# Reading a nanobody interface with a putative hydrolase

The target is a putative hydrolase from Eubacteriales: MVKAVVFDLDDTLISERQYIESGFKVVSKFIGDKYNLDNDIVFECMNMLFEESSKEVFNRVLDSFKIKYSKEELLYLIKVYREHTPEIEFFDDVIPTLEMLREKGMKLGIITDGYKETQSRKIEVLKCKELFDEIIITDEFGREFWKPHEKSYKSIAERLGVKLNEMIYVGDNVAKDFVTANELGIATINVNRKSGMYKINRVDRKFLAKYKLNNISDIFDMLFNTI

The starting binder is a nanobody: EVQLVESGGGLVQPGRSLTLSCAASGFDLSDYLQTWYRQAPGKQRELVAFIHEDRARSADSVKGRFTISRDNAKNSIYLQMNSLRPEDTALYYCAALRLVGGKKSEGTRYWGQGTQVTVSS

The predicted pose of the binder on its target:
């Protein structure tokens, strides 16, 4: 009997692209103000370069405008990005589904990878502590404990007071979200978000979720509505 | 002499298309970042589209509807505007900006005088 539903955050409950663009707006404003450039041009160039490659975007933006910069200046841009207050929101189906699951007595949790500071700010602005019973940012354990490491799955089950076979894990990323959960006997759901950034489908079957749904709302019907 | 001249504006019905042109004289546009801006009455000027290092991009507000392009042989840039809406009504400007070594004061920027686009039934 399922007693808990645990979610990934990025590209499951929120758009990671929306978060990235939120940060790019703040960094582009900093760059534009400092170098007397049009903030919108810097922002759009940053997005354009990011779409070509996610690596070293700030370096490449500065290079494209022929701006000379020190390592210290680059690190400061990264700091501005990491410390910004995100302009993000849940996908439309999230809040209604959480309310319905809670009405049925489900425990609700989050397991999220990412830099501690970054993920903490997302959790704060989304008010996740008011919506979920337990939240694990895997970086608080250390980088080596990010998914697919088993620690977060075992830890959140313990904090929620449920057995691993009483828990469902919902994510989007076949590379890391499901293999360990499957091995631990946790039921797994892959939610197909059209806007997701990591759409890799050619993997060994052990990396696939047991179920694949198009919307978070389908979880409720799967669990409680068999008619 | 150095100048940018916009053309192609006018009155158009909603849902229709227009192509704006911007011709440069006195300098080579390919050496610059090229942009289209627009300014509606009572609003701030906003970026519409740009070309930088042969990469073209339209702003989110017009993405999928407006496309910037360049013809180096004619030393001109264009803005193809499709599916026009009343909120696209604005004075449209082209601009070219040369950045020199990341120093703010060393940039050279040229502006056109603007061409009016009015979308109305």

The target site spans helical residues, including hydrophobic Ile41, Met48 and Phe65 and acidic Glu44 and Glu52, and loop residues Asn36 to Asp38, Lys66 and Ile67. Every binding verdict here is computed from predicted structures, and nothing is measured.

Numbering is sequential along each chain. Replacements are always in the binder, whose binding loops are CDR1, CDR2 and CDR3. Each mutant is compared with the template, the best design so far.

## Mutant 1

Leu33Phe and Thr35Glu replace CDR1 residues resting on target Ile41, and Gly101Tyr replaces a CDR3 glycine grazing target Lys66. Modelled together, they appear to impair binding. No reliable pose emerges, so contacts cannot identify the cause.

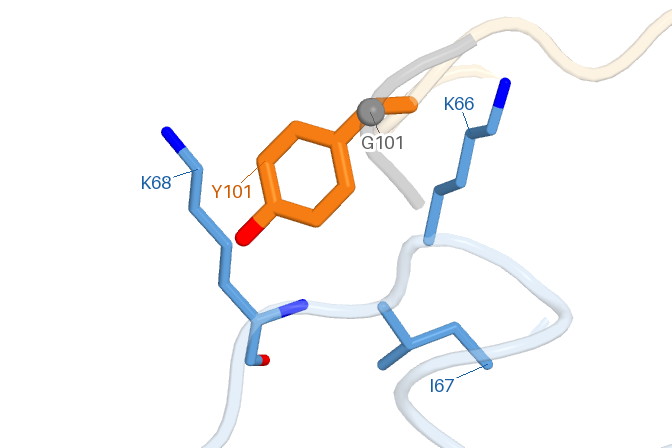
Gly101Tyr is overlaid on the template pose near target Lys66, Ile67 and Lys68, with the old residue gray, the new orange and the target blue. Dashes in these pictures mark polar contacts in a single prediction; only those that persist from model to model count as bonds in the text.

## Mutant 2

Arg109Tyr changes a CDR3 residue with no consistent target contact. Modelled in complex, this variant is seemingly a stronger binder and becomes the template. The tyrosine only brushes target Asp38 and Ile41, while binder His52 gains contact with target Phe65 and some packing elsewhere is lost. The benefit may be indirect.

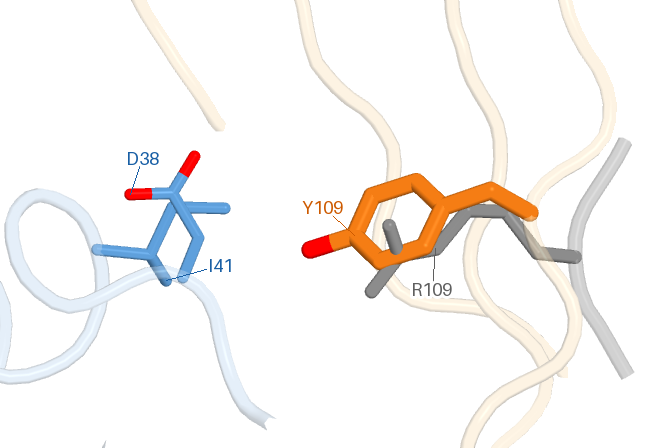
Arg109Tyr is shown with target Asp38 and Ile41.

## Mutant 3

Glu106Ile replaces a CDR3 glutamate that skims target Asn36. Its predicted influence on binding is neutral, and the template stays. Isoleucine lies against target Tyr35, Leu37 and Ile67, so added hydrophobic contact does not guarantee a gain.

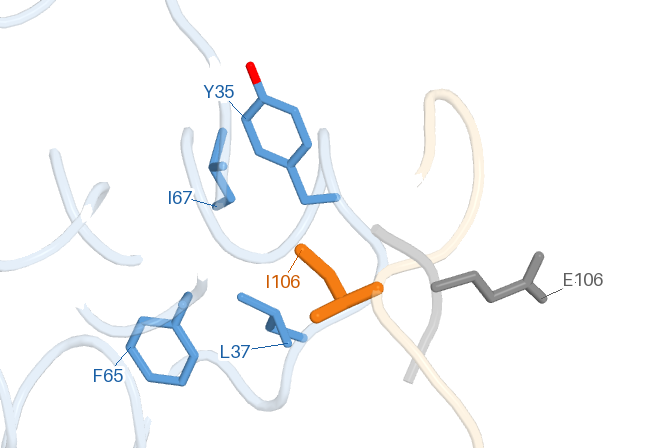
Glu106Ile appears near target Tyr35, Leu37 and Ile67, with the template overlaid on the new pose.

## Mutant 4

Ser105Asn alters a CDR3 serine lightly touching target Tyr35 and Asn36. Carrying it, the binder is expected to attach about as firmly, so it is not kept. Asparagine packs against target Tyr35 and other contacts form, but binder His52 loses target Phe65, perhaps offsetting them.

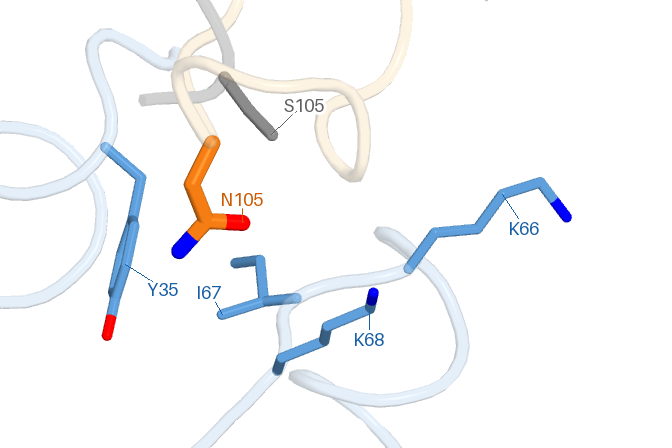
Ser105Asn is shown with target Tyr35, Lys66 and Ile67.

## Mutant 5

Arg57Lys replaces a CDR2 arginine that forms salt bridges with target Glu44 and Glu51 and lies against Asn47 and Met48. Modelled binding appears unaffected, and the template stands. Lysine retains the bridge to target Glu44 and contact with Met48, suggesting that the second bridge is dispensable.

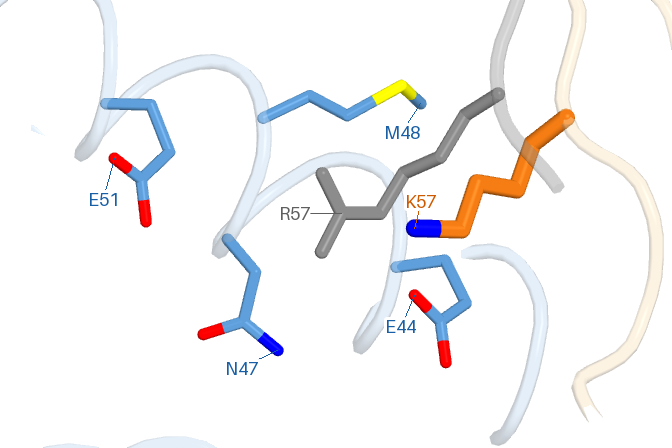
Arg57Lys is shown with target Glu44, Asn47, Met48 and Glu51.

## Mutant 6

Gly107Ile adds a branched side chain where CDR3 grazes target Asn36. The modelled variant is seemingly no different as a binder and is set aside. Isoleucine only skims target Tyr35, Asn36 and Leu37, probably burying little surface.

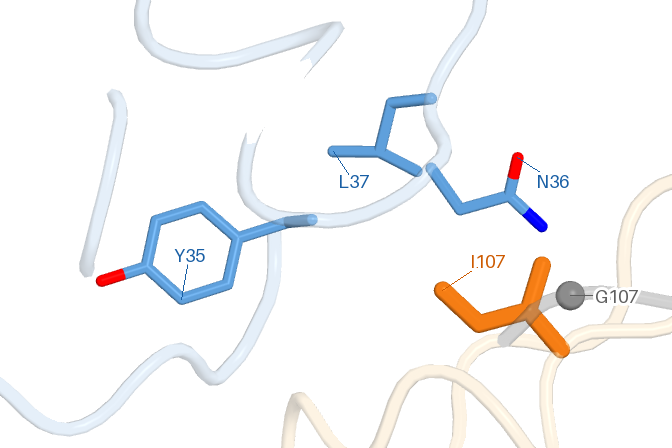
Gly107Ile is shown with target Tyr35, Asn36 and Leu37.

## Mutant 7

Thr35Arg and Tyr109Leu change residues at the fringe of target Ile41, while Arg57Ser removes the bridges to target Glu44 and Glu51. The combination is predicted to strongly disfavor binding, and yields no dependable pose. A long, charged arginine near hydrophobic target Ile41 could be costly, but no replacement is isolated.

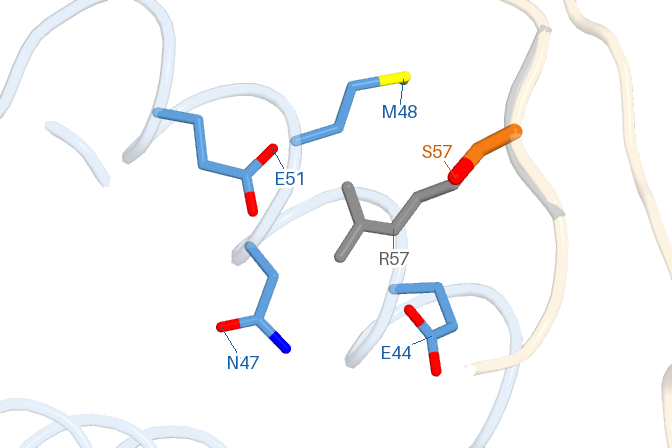
Arg57Ser is overlaid on the template pose near target Glu44, Met48 and Glu51.

## Mutant 8

His52Tyr and Glu53Ser alter CDR2 residues touching target Ser64, whose backbone the histidine hydrogen-bonds, and Leu99Tyr alters a CDR3 contact with target Phe65. Carrying these, the binder is expected to attach much less firmly. It cannot be placed with confidence, possibly because two larger rings crowd this patch.

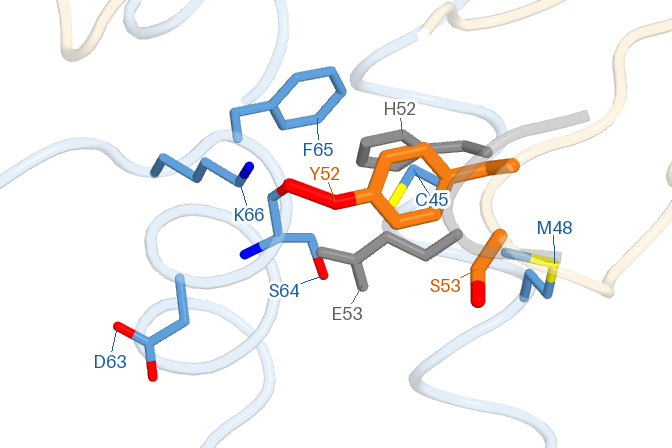
His52Tyr and Glu53Ser are shown with target Cys45, Ser64 and Phe65.

## Mutant 9

Val100Pro replaces a CDR3 valine lacking a stable target contact. In the model it appears to enhance binding, and it joins the template. Proline nestles against target Leu37 and Ile67, while binder Leu97 and Leu99 gain target Leu37 and Lys66, respectively. Its ring restricts the backbone and may hold the loop against this hydrophobic surface.

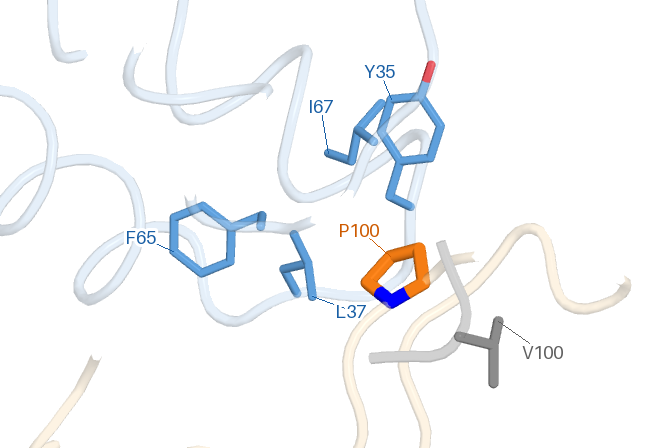
Val100Pro appears near target Tyr35, Leu37 and Ile67, with the template overlaid on the new pose.

## Mutant 10

Leu33Trp, Phe50Tyr and His52Phe change a cluster of contacts: the leucine touches target Ile41 and Phe65, the CDR2 phenylalanine covers target Ile41, Glu44, Cys45 and Met48, and the histidine bonds to target Ser64. The modelled variant is seemingly a far weaker binder, without a trustworthy pose. Extra bulk and a lost hydrogen bond are both plausible causes.

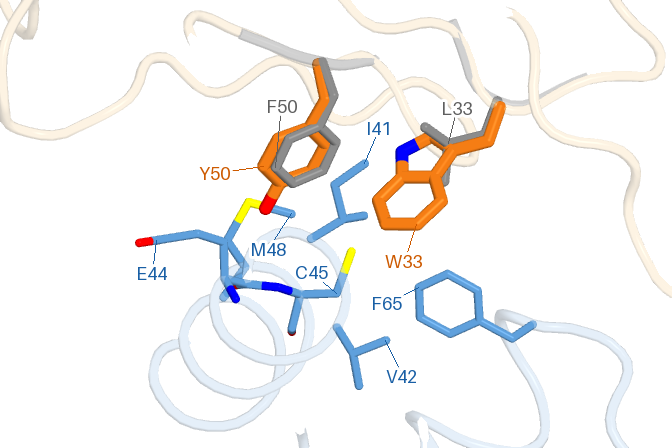
Phe50Tyr and Leu33Trp are overlaid on the template pose near target Ile41, Cys45, Met48 and Phe65.

## Mutant 11

Leu33Ile reshapes the contact with target Ile41 and Phe65, Ser105Gly trims a residue grazing target Tyr35, and Gly107Ala adds a methyl where the binder backbone now hydrogen-bonds to target Tyr35 and Asn36. Together they are predicted to favor binding, and all enter the template.

Positions 33 and 105 keep their partners. Alanine preserves the backbone bonds and reaches target Leu37, while binder His52 gains another hydrogen bond to target Ser64. A closer fit seems likely, though the credit cannot be divided.

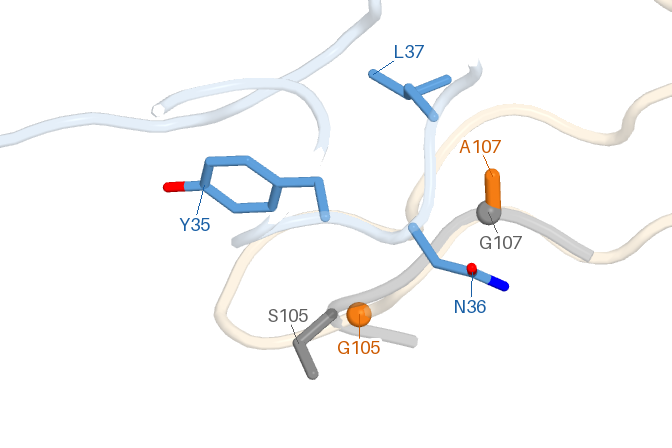
Gly107Ala and Ser105Gly are shown with target Tyr35, Asn36 and Leu37.

## Mutant 12

Ile33Thr and Phe50Arg make two residues covering target Ile41 polar, and Arg57Leu removes a bridge to target Glu44. With these, the binder is expected to attach far less firmly. The pose changes: binder Arg50 pairs with target Glu44 and Glu51, the threonine meets target Met48, and the leucine has no steady partner. Salt bridges apparently cannot make up for the lost hydrophobic packing.

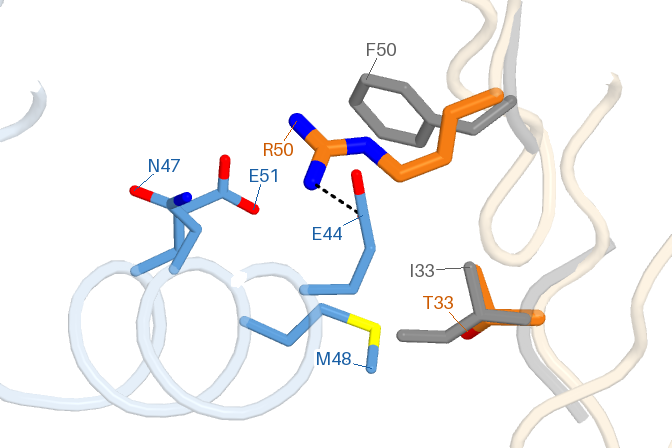
Phe50Arg and Ile33Thr appear near target Glu44, Met48 and Glu51, with the template overlaid on the new pose.

## Mutant 13

Ile33Leu restores leucine beside target Ile41 and Phe65, His52Val replaces the hydrogen-bond partner of target Ser64, and Ala107His enlarges the residue on target Leu37. Modelled jointly, they appear to impair binding. Leucine keeps both partners, valine touches target Ser64 without bonding, and the new histidine lies along target Tyr35 to Leu37 as binder Pro100 loses Leu37. Missing bonds or loop crowding could be responsible.

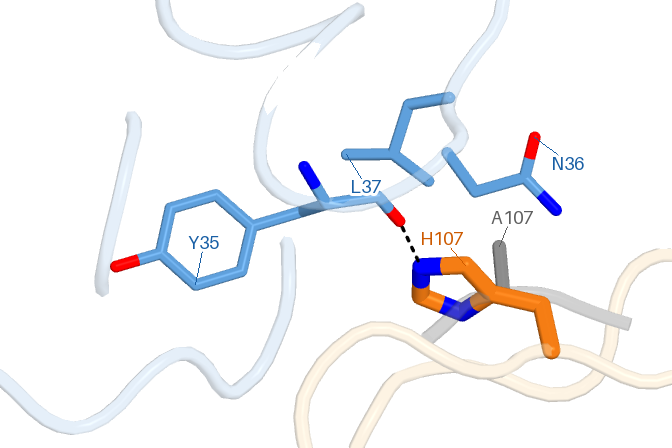
Ala107His is shown with target Tyr35, Asn36 and Leu37.

## Mutant 14

Glu106Pro replaces a CDR3 glutamate now resting on target Tyr35 and Asn36. The modelled variant is seemingly a weaker binder. Proline keeps only target Asn36, perhaps because its constrained ring cannot reach the tyrosine.

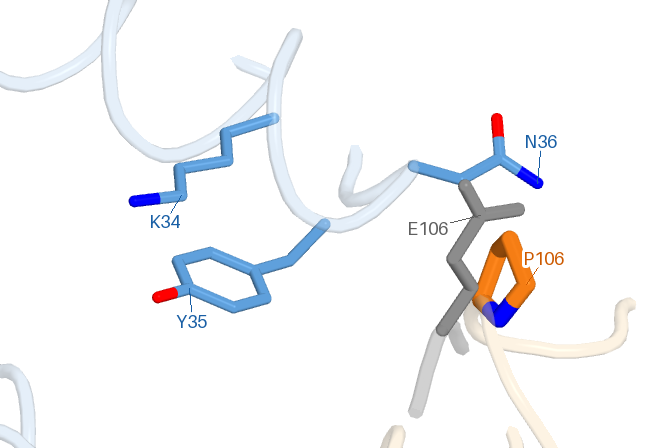
Glu106Pro is shown with target Lys34, Tyr35 and Asn36.

## Mutant 15

Glu106Ile revisits that contact with target Tyr35 and Asn36 on the current template. Its predicted influence on binding is neutral, so glutamate stays. Isoleucine retains both partners, suggesting that packing matters more here than charge.

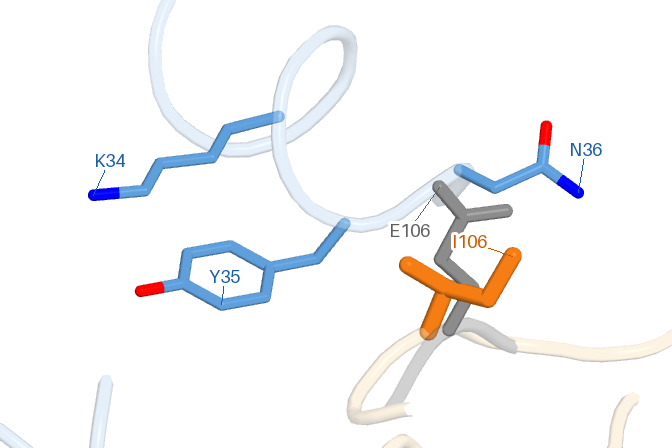
Glu106Ile is shown with target Lys34, Tyr35 and Asn36.

## Mutant 16

Ala56Ile changes a CDR2 residue without a regular partner, Arg57Ser shortens one contacting target Glu44 and Met48, and Leu97Ile alters a CDR3 contact with target Leu37. Carrying all three, the binder is expected to attach more firmly and becomes the template.

The new side chains make only glancing contacts. Binder Arg55 gains target Leu49, binder Phe50 loses target Met48, and binder Asp60 no longer sits near target Glu44. Reduced charge repulsion may help, but the contacts offer no clear explanation.

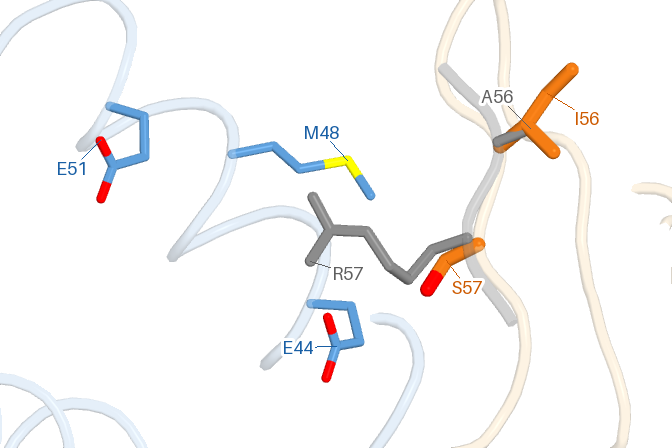
Arg57Ser and Ala56Ile are shown with target Glu44, Met48 and Glu51.

## Mutant 17

His52Gly removes the CDR2 ring that touches target Cys45 and Phe65 and hydrogen-bonds to Ser64. Modelled alone, it appears to impair binding severely, leaving no convincing pose. The histidine probably anchors this region by combining packing with polar bonds.

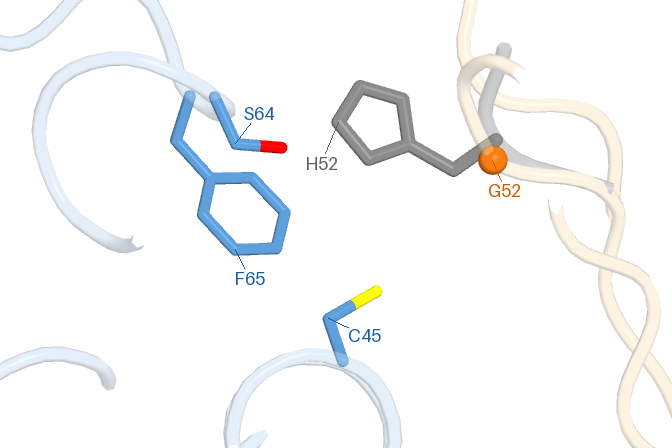
His52Gly is overlaid on the template pose near target Cys45, Ser64 and Phe65.

## What this target wants

The best design is mutant 16, predicted to bind far better than the start. It carries Leu33Ile, Ala56Ile, Arg57Ser, Leu97Ile, Val100Pro, Ser105Gly, Gly107Ala and Arg109Tyr.

Its sequence is: EVQLVESGGGLVQPGRSLTLSCAASGFDLSDYIQTWYRQAPGKQRELVAFIHEDRISSADSVKGRFTISRDNAKNSIYLQMNSLRPEDTALYYCAAIRLPGGKKGEATYYWGQGTQVTVSS

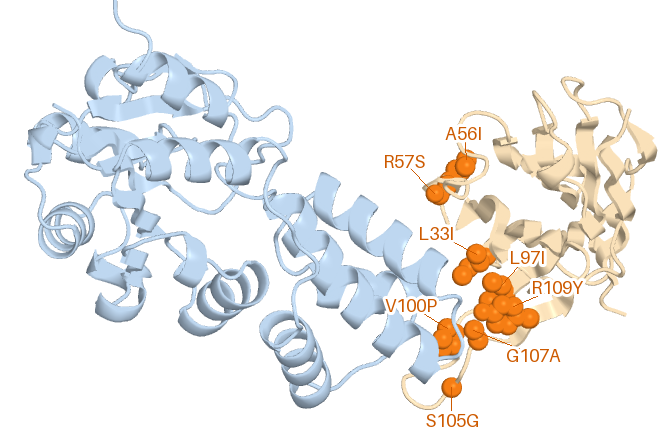
The final complex shows the target in pale blue and the binder in pale orange, with side chains that differ from the start as orange spheres.

The predictions favor hydrophobic binder residues, Ile33 and Phe50, over target Ile41, with Leu99 against target Phe65 and His52 bonding to target Ser64. In CDR3 they favor Pro100 on target Leu37 and Ile67, a small residue at 107 whose backbone bonds to target Tyr35 and Asn36, and Tyr109, which ends up bonding to the target backbone at Asn36 and Asp38. Binder Tyr37 and Arg55 pair with target Asp38 and Glu52, respectively, though neither is tested by replacement.

Charge at binder positions 57 and 106 appears optional. The predictions argue against stripping away His52 or placing proline at 106. Less certainly, because the evidence comes from combined replacements, they disfavor bulkier or polar residues at 33 and 50 and charged ones at 35.